# Binder contacts on a fungal CREG-like barrel

The surface this binder covered was a patch of greasy and aromatic side chains on a group of beta strands, bordered by polar loops and a short helix. It belonged to a CREG-like beta-barrel domain-containing protein from Agaricomycetes. All structures and shifts in binding described here were computed, and none was checked by measurement.

The target sequence: MQVLLASEVERCPSSVGTMATVYSPSHPTLANQPFALQEYYSSCHENGSLTLLFMPIARHSKNILASEGRVASITVAHEHPTASRARVSLMGNVTVFYNVDETPEKDMLKSCYLQNHPDARHWLPNGDAHAAYWARFDPHSVYYVGGFGGIHYIGDIPLDLYQASAPAKRIPGRLAVQVAGKDHLQV

The starting design, a 63-residue helical minibinder: MSEEEREKMASSILMDMYKLGLLNPEHFINLKEIYLKRNGVPIPPSFREEAREFLKEVKKEMQ

Folding the sequences together gives this model.
């Protein structure tokens, strides 16, 4: 019973974002063009990293592998977007776990992902379909746009706050803000 | 901006990200806890359990 209730709280809407990647500069006709397409994700971690299935034949996968630093962005928005609804853009890096059996927390990732996306049972890693691997998207920047008609905030969410990480190990939150603004001045 | 207005804005942003499906419950709770700690707000021992129950109710109302 307890596990079932926890799963229900973790089942937010569709967990389908729009991913953007960039064509390789060597692409014959679309060099450096942005490419945007829907991508499944799952929020399986406590720190804001997202879980993806990485299939090397996919356009996003090719673009990510050709990029310096394996970069992508993911936009998360309401299923029925309007100006009155919030949206978030995440910019980050993709880490692919090519050794499926040694993927950190692989059983938790599979369970979490399939709760959001039951149809993905047909293309899991080590399955019959195209090659697939677990991947982790690690945001390095989070851009929030609040819905119009409410509290109007547009801007970055501090990454260390978004990741729910402690501030620099020597300074509390309020003191960290003051000292962080002077980090380069101290050294 | 007043401290109360700042707290209201932070709560609204957090709730929006949860309702969008970007934050799972434990991520939401960790983020809220860190925010409160950085602002010097005491965190009662029941905070995480109460937050989990609150988020369950929010999820039900979204469906």
């Amino acid at each position: 019973m307890q596990v079932l209730l926890a799963s229900e709280v973790e089942r937010c809407p569709s967990s389908v974002g729009t991913m953007a990647t960039v064509y390789s500069p060597s692409h014959p006709t679309l060099a450096n063009q942005p490419f945007a397409l829907q991508e499944y994700y799952s929020s399986c971690h406590e720190n804001g990293s997202l879980t993806l299935l990485f299939m090397p034949i996919a356009r996003h996968s090719k673009n990510i592998l050709a990029s310096e630093g394996r970069v992508a962005s993911i936009t998360v928005a309401h299923e029925h977007p309007t100006a009155s609804r919030a949206r978030v853009s995440l910019m980050g890096n993709v880490t692919v776990f090519y050794n499926v059996d040694e993927t950190p927390e692989k059983d938790m990732l599979k369970s979490c992902y399939l709760q959001n996306h039951p149809d993905a049972r047909h293309w899991l890693p080590n399955g019959d379909a195209h090659a697939a691997y677990w991947a982790r998207f690690d945001p390095h920047s989070v851009y929030y746009v609040g819905g119009f008609g409410g509290i109007h905030y547009i801007g970055d969410i501090p990454l260390d706050l978004y990741q729910a990480s402690a501030p620099a190990k020597r300074i509390p939150g309020r003191l960290a803000v003051q000292v962080a603004g002077k980090d380069h001045l101290q050294v | 901006m007043s401290e109360e207005e700042r707290e209201k804005m932070a709560s609204s942003i957090l709730m929006d990200m949860y309702k969008l499906g970007l934050l799972n419950p434990e991520h939401f709770i960790n983020l809220k806890e860190i925010y409160l700690k950085r602002n010097g707000v005491p965190i009662p021992p029941s905070f995480r359990e109460e937050a989990r129950e609150f988020l369950k109710e929010v999820k039900k109302e979204m469906q």

Each design was built on the best design so far and compared with it. Changes came in groups, so explanations of their effects are inferences.

## The central loop and its flanking helices

The first design put glutamate in place of the binder's Tyr18 and histidine in place of Asn24. The predicted loss was large, and no reliable bound structure emerged. Tyr18 had made no lasting target contact, but Asn24, in the loop after the first helix, had hydrogen bonded to the target's Ser43 and the backbone of His45. A bulkier ring may not reproduce the geometry of that small amide, though losing the tyrosine could also have disturbed the binder's fold.

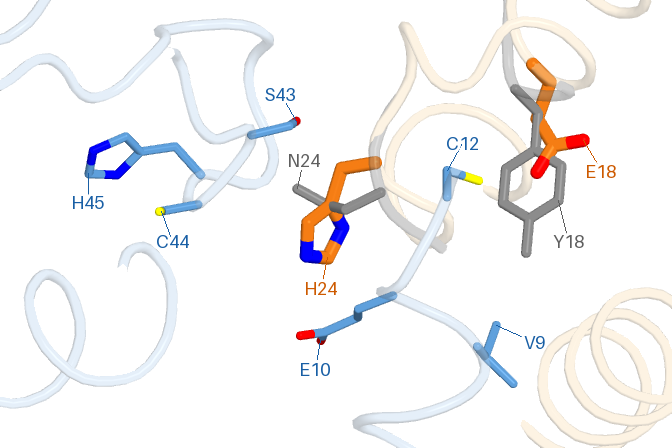
Histidine at 24 and glutamate at 18, overlaid on the earlier pose near the target's Ser43 and His45, with old side chains gray, new ones orange and target residues blue. These views use one predicted model apiece and draw its polar contacts as dashes; the text counts only contacts that most of the models share.

Serine in place of Asp16, with methionine in place of Leu31, was predicted to improve binding. On the first helix, serine kept the hydrogen bond to the target's Tyr144 and gave up contact with Ala86. On the second, methionine lay against the target's Leu161 and Tyr162, as leucine had. The binder shifted, bringing its Met17 onto the target's Tyr144. A flexible methionine may have eased the fit, but the contacts offered no clear explanation. This became the best design so far.

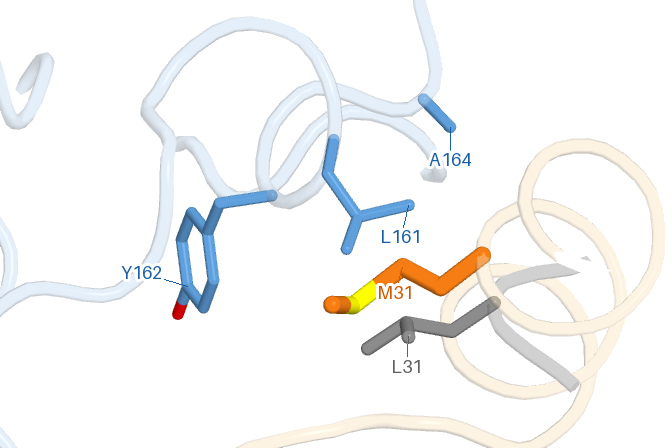
Methionine in place of Leu31, beside the target's Leu161, Tyr162 and Ala164.

Next came methionine in place of Leu23, glutamine in place of Asn24 and valine in place of Asn30. Together they were predicted to be severely damaging, leaving no dependable pose. Leu23 had rested on the target's Tyr162, and Asn30 had hydrogen bonded to its Glu46, which a valine side chain cannot do. Glutamine retained the amide at 24 but placed it one carbon farther out, perhaps overshooting its partners.

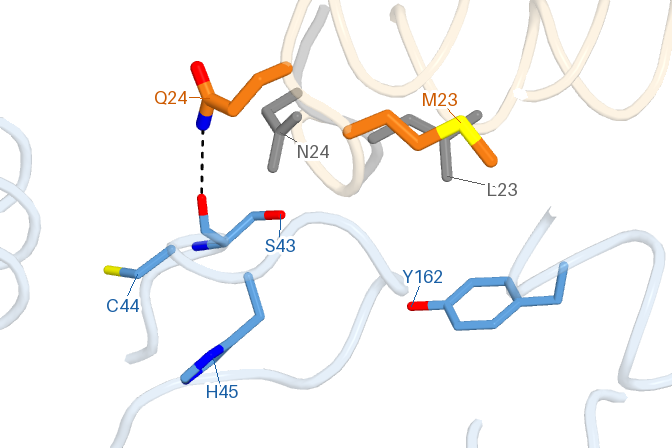
Glutamine at 24 and methionine at 23, near the target's Ser43, His45 and Tyr162.

Tryptophan in place of Met9 and serine in place of Asn24 gave a predicted loss. In a shifted pose, tryptophan still met the target's Ile151 and Tyr153, trading Val187 for His152. Serine bonded to the target's Ser43 through its own backbone, but the asparagine's side-chain hydrogen bonds were gone. It was probably too short to replace them.

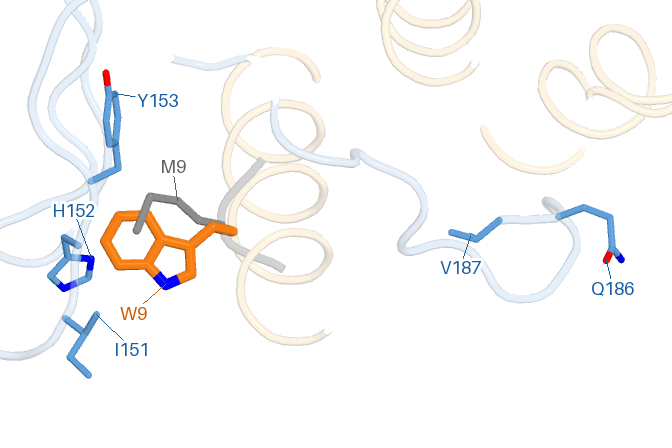
Tryptophan in place of Met9, beside the target's Ile151, His152 and Tyr153.

## The hydrophobic patch and its rim

Methionine in place of Leu20, with glutamate in place of both Lys37 and Arg38, was predicted to impair binding sharply. Methionine kept leucine's contacts with the target's Ala77, His78 and Ala86 and added Val76 and Val88. Lys37 had had no steady partner, and its replacement only grazed the target's Arg170. At 38, a salt bridge to the target's Asp160 gave way to one with Arg174. The binder moved, and its Ser16 lost the bond to the target's Tyr144, so the new contacts may have come at the expense of the overall fit.

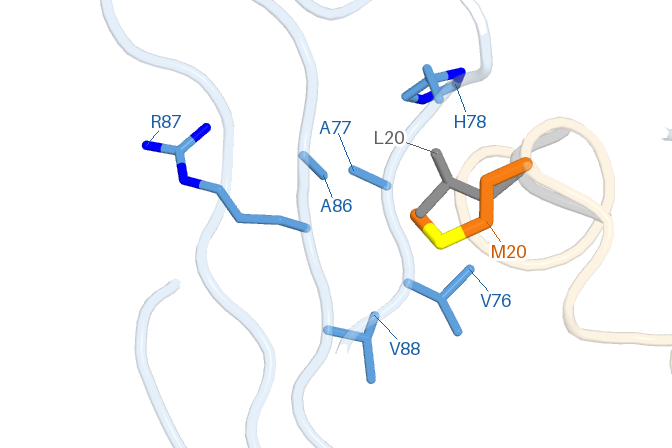
Methionine in place of Leu20, among the target's Val76, Ala77, His78, Ala86 and Val88.

Phenylalanine in place of Leu22 and methionine in place of Leu23 were predicted to be damaging. Leu22 had nestled among the target's Leu50, Val76, Val88, Leu90 and Tyr162. The ring kept most of these but exchanged Leu50 for Tyr41, while Met23 left the target's Tyr162 and merely brushed Ser43. The binder shifted, suggesting that the pocket cared about shape as well as greasiness.

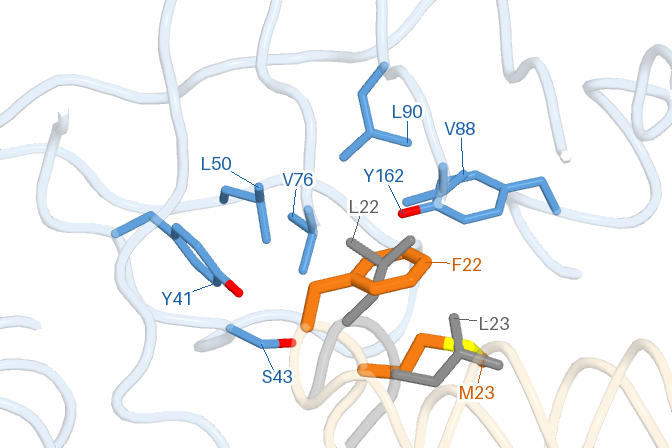
Phenylalanine at 22 and methionine at 23, with the target's Tyr41, Leu50, Val88 and Tyr162.

Another design carried leucine in place of both Ile13 and Asn39, for a predicted loss. Leu13 touched the target's Tyr144 and Tyr153 just as isoleucine had. Position 39 went from no steady contact to a faint one with the target's Arg170. These small differences did not explain the result.

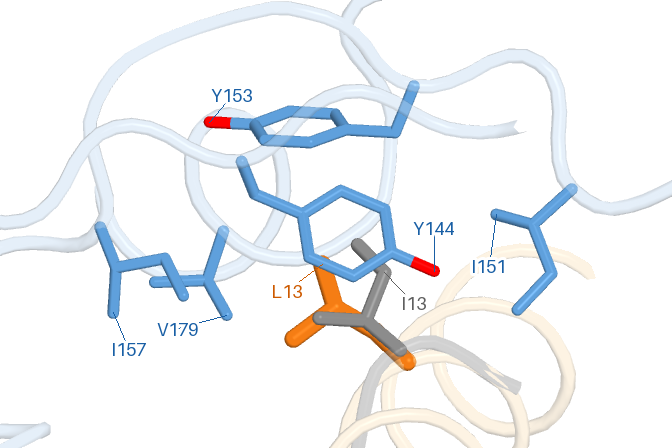
Leucine in place of Ile13, beside the target's Tyr144 and Tyr153.

Tyrosine in place of Ile13, lysine in place of Leu20 and isoleucine in place of Leu22 brought a large predicted loss, with no trustworthy pose. All three original side chains had lain against the target. Tyrosine added bulk, lysine brought a charge to a mostly nonpolar site, and isoleucine moved the branch closer to the backbone. Any of these could have spoiled the fit.

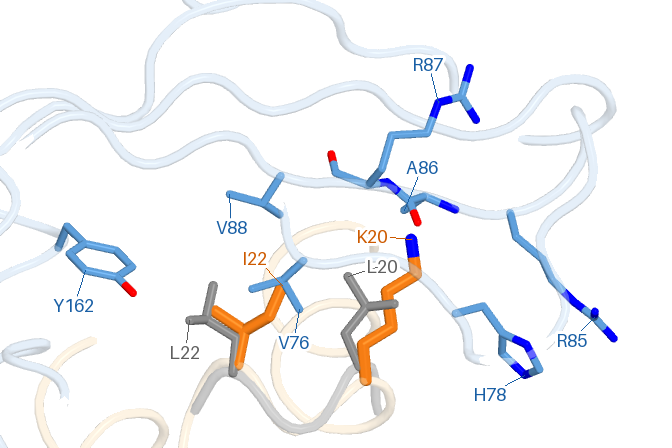
Isoleucine at 22 and lysine at 20, overlaid on the earlier pose near the target's Val76, His78, Ala86 and Val88.

Leucine in place of Met9 and aspartate in place of Ser16 were predicted to be tolerated, leaving the best design so far unchanged. Leucine held on to the target's Tyr153 but no longer reached Ile151 or Val187. The restored aspartate hydrogen bonded to the target's Tyr144 and touched Ala86 again. Either small polar residue seemed able to serve at 16, which cautions against crediting serine alone for the earlier gain.

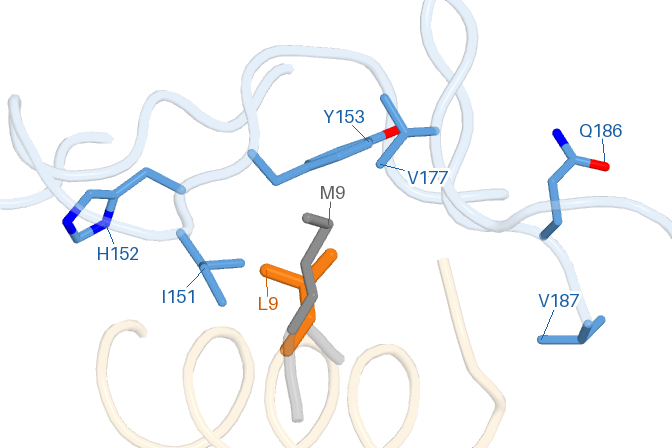
Leucine in place of Met9, near the target's Ile151, Tyr153 and Val187.

## The second helix and the pocket beside it

Alanine in place of His27, leucine in place of Lys37 and tyrosine in place of Arg38 were predicted to be highly damaging. His27 had spanned the target's Glu46, Asn47, Gly48 and Tyr162, hydrogen bonding to the tyrosine's backbone. Alanine reached only Glu46. Tyr38 gave up the salt bridge to the target's Asp160 and just skimmed Leu161, while position 37 stayed clear. The binder shifted, plausibly because its second helix had lost support at both ends.

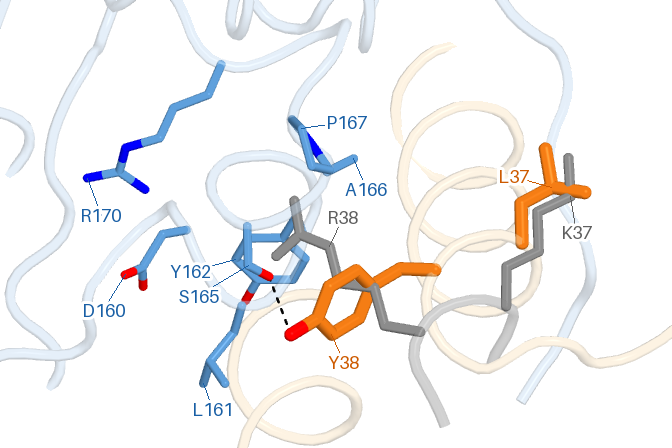
Tyrosine at 38 and leucine at 37, near the target's Asp160, Leu161 and Pro167.

With phenylalanine in place of Met17 and valine in place of Leu22, predicted binding was greatly impaired. The ring extended methionine's contacts with the target's Val88 and Tyr144 to Val142, Ile157 and Tyr162. Valine kept the backbone bond to the target's Ser43, but of the pocket residues it touched only Val76. Extra bulk nearby apparently could not compensate for an underfilled pocket.

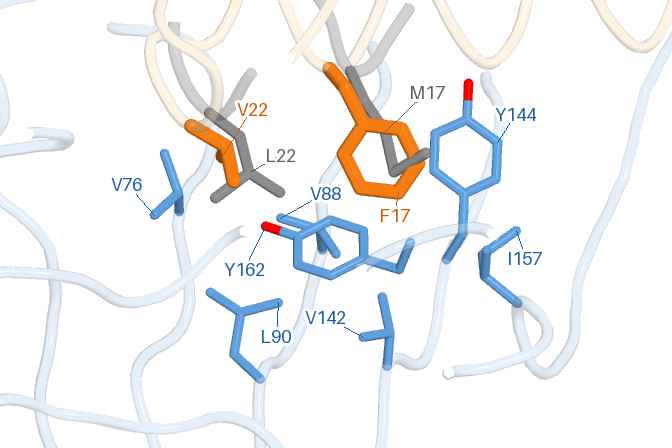
Valine at 22 and phenylalanine at 17, with the target's Val76, Val88, Tyr144 and Tyr162.

Glutamate in place of Ala10, alanine in place of Ile34 and valine in place of Tyr35 were predicted to be advantageous. Glu10 made a faint new contact with the target's Leu161. Ala34 only grazed the target's Leu161 and Ala168, where isoleucine had pressed against Leu161, Ala164 and Ser165. Val35 kept tyrosine's contact with that same leucine.

Elsewhere, the binder's Arg38 lost its salt bridge, but its Met1 formed a backbone hydrogen bond with the target's Arg174, and its Glu3 paired with the target's Arg170. Smaller side chains may have made room for this target loop to settle against the binder. All three changes were carried forward.

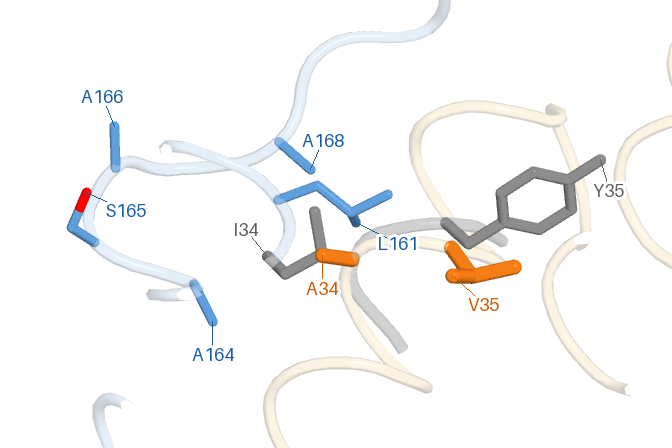
Alanine at 34 and valine at 35, beside the target's Leu161, Ala164 and Ala168.

A design with leucine in place of His27, glutamate in place of Arg38 and isoleucine in place of Gln63 showed a steep predicted loss. Leu27 touched its surroundings only lightly and could not supply histidine's hydrogen bond. Glu38 paired with the target's Arg170 but gave up Leu161 and Ile171, and position 63 moved from the target's Cys12 to Glu8. The binder's Met1 and Glu3 also lost their new partners, so the damage may have been spread across the interface.

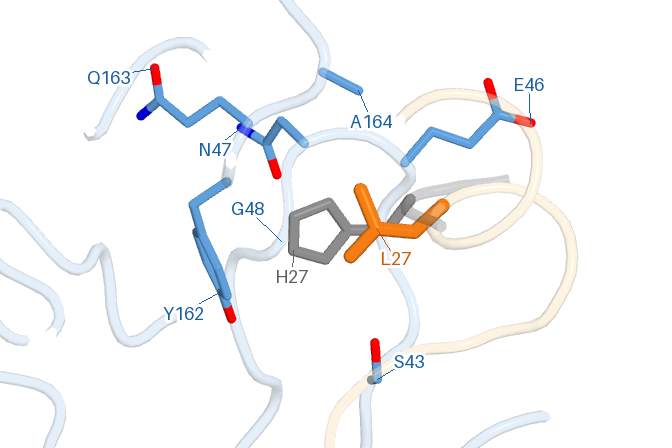
Leucine in place of His27, near the target's Glu46, Asn47, Gly48 and Tyr162.

## The ends of the binder

Tryptophan in place of Met1 and glutamine in place of His27 were predicted to impair binding severely, and no credible pose was found. Met1 had bonded to the target's Arg174 through its backbone, which tryptophan could in principle also do. That cast suspicion on glutamine, which can donate a hydrogen bond but lacks histidine's flat ring for packing.

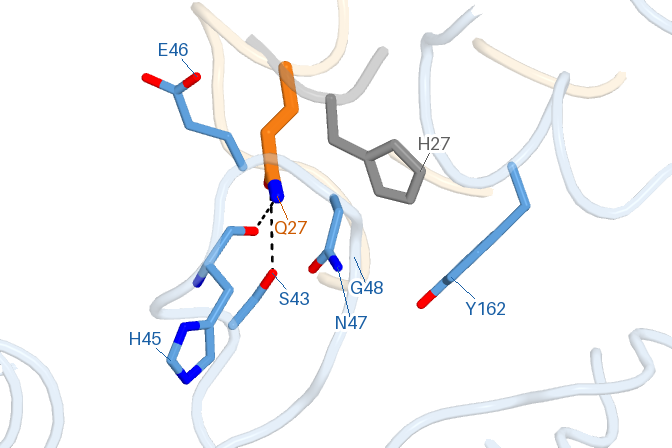
Glutamine in place of His27, near the target's Glu46, Gly48 and Tyr162.

Glutamate in place of Met1 and asparagine in place of Gln63 produced a predicted loss. Glu1 replaced the backbone bond to the target's Arg174 with a salt bridge, while Asn63 left the target's Cys12 and only brushed Val9. The binder's Gly21 also lost a backbone bond to the target's Tyr41. A charge pair at a chain end, probably exposed to water, may have been worth too little to offset these losses.

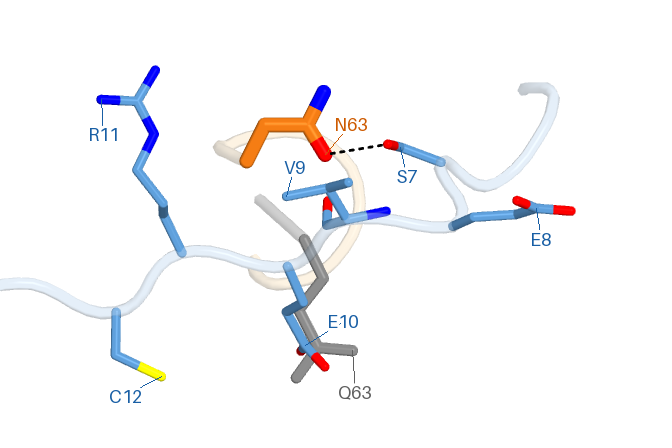
Asparagine in place of Gln63, near the target's Val9 and Cys12.

## What this target wants

The best design overall carried Glu10, Ser16, Met31, Ala34 and Val35. It had a confidently modelled interface and a large predicted gain over the start.

Its sequence: MSEEEREKMESSILMSMYKLGLLNPEHFINMKEAVLKRNGVPIPPSFREEAREFLKEVKKEMQ

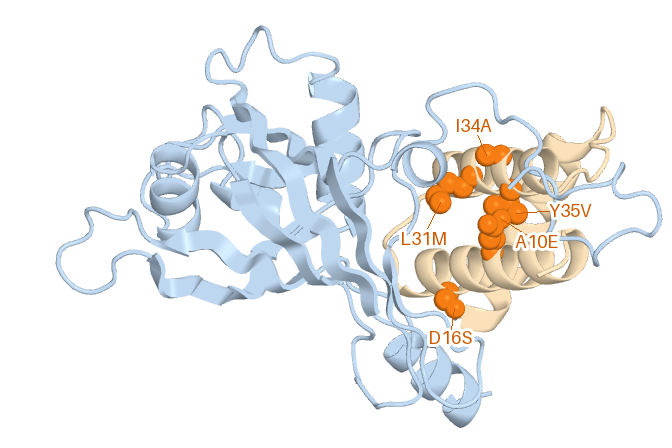
The whole final complex, with the target pale blue, the binder pale orange and side chains that differ from the start as orange spheres.

The predictions favored keeping the binder's Leu22 in the hydrophobic pocket, Asn24 bonded to the target's Ser43 and His45, and His27 between the target's Glu46 loop and Tyr162. Every design that altered one of these fared worse, although none altered it alone.

Around that core, they favored medium-sized nonpolar side chains at binder positions 9, 13, 17, 20, 23 and 31, and a small hydrogen-bonding one at 16 facing the target's Tyr144. The pairing of small residues at 34 and 35 with glutamate at 10 was favored as a set, as was retaining Arg38 near the target's Leu161 and Ile171.

They argued against resizing the pocket leucine, adding large aromatics along the first helix, or giving up existing hydrogen bonds for new salt bridges at the rim. Added contacts often accompanied a predicted loss when the binder shifted to make them.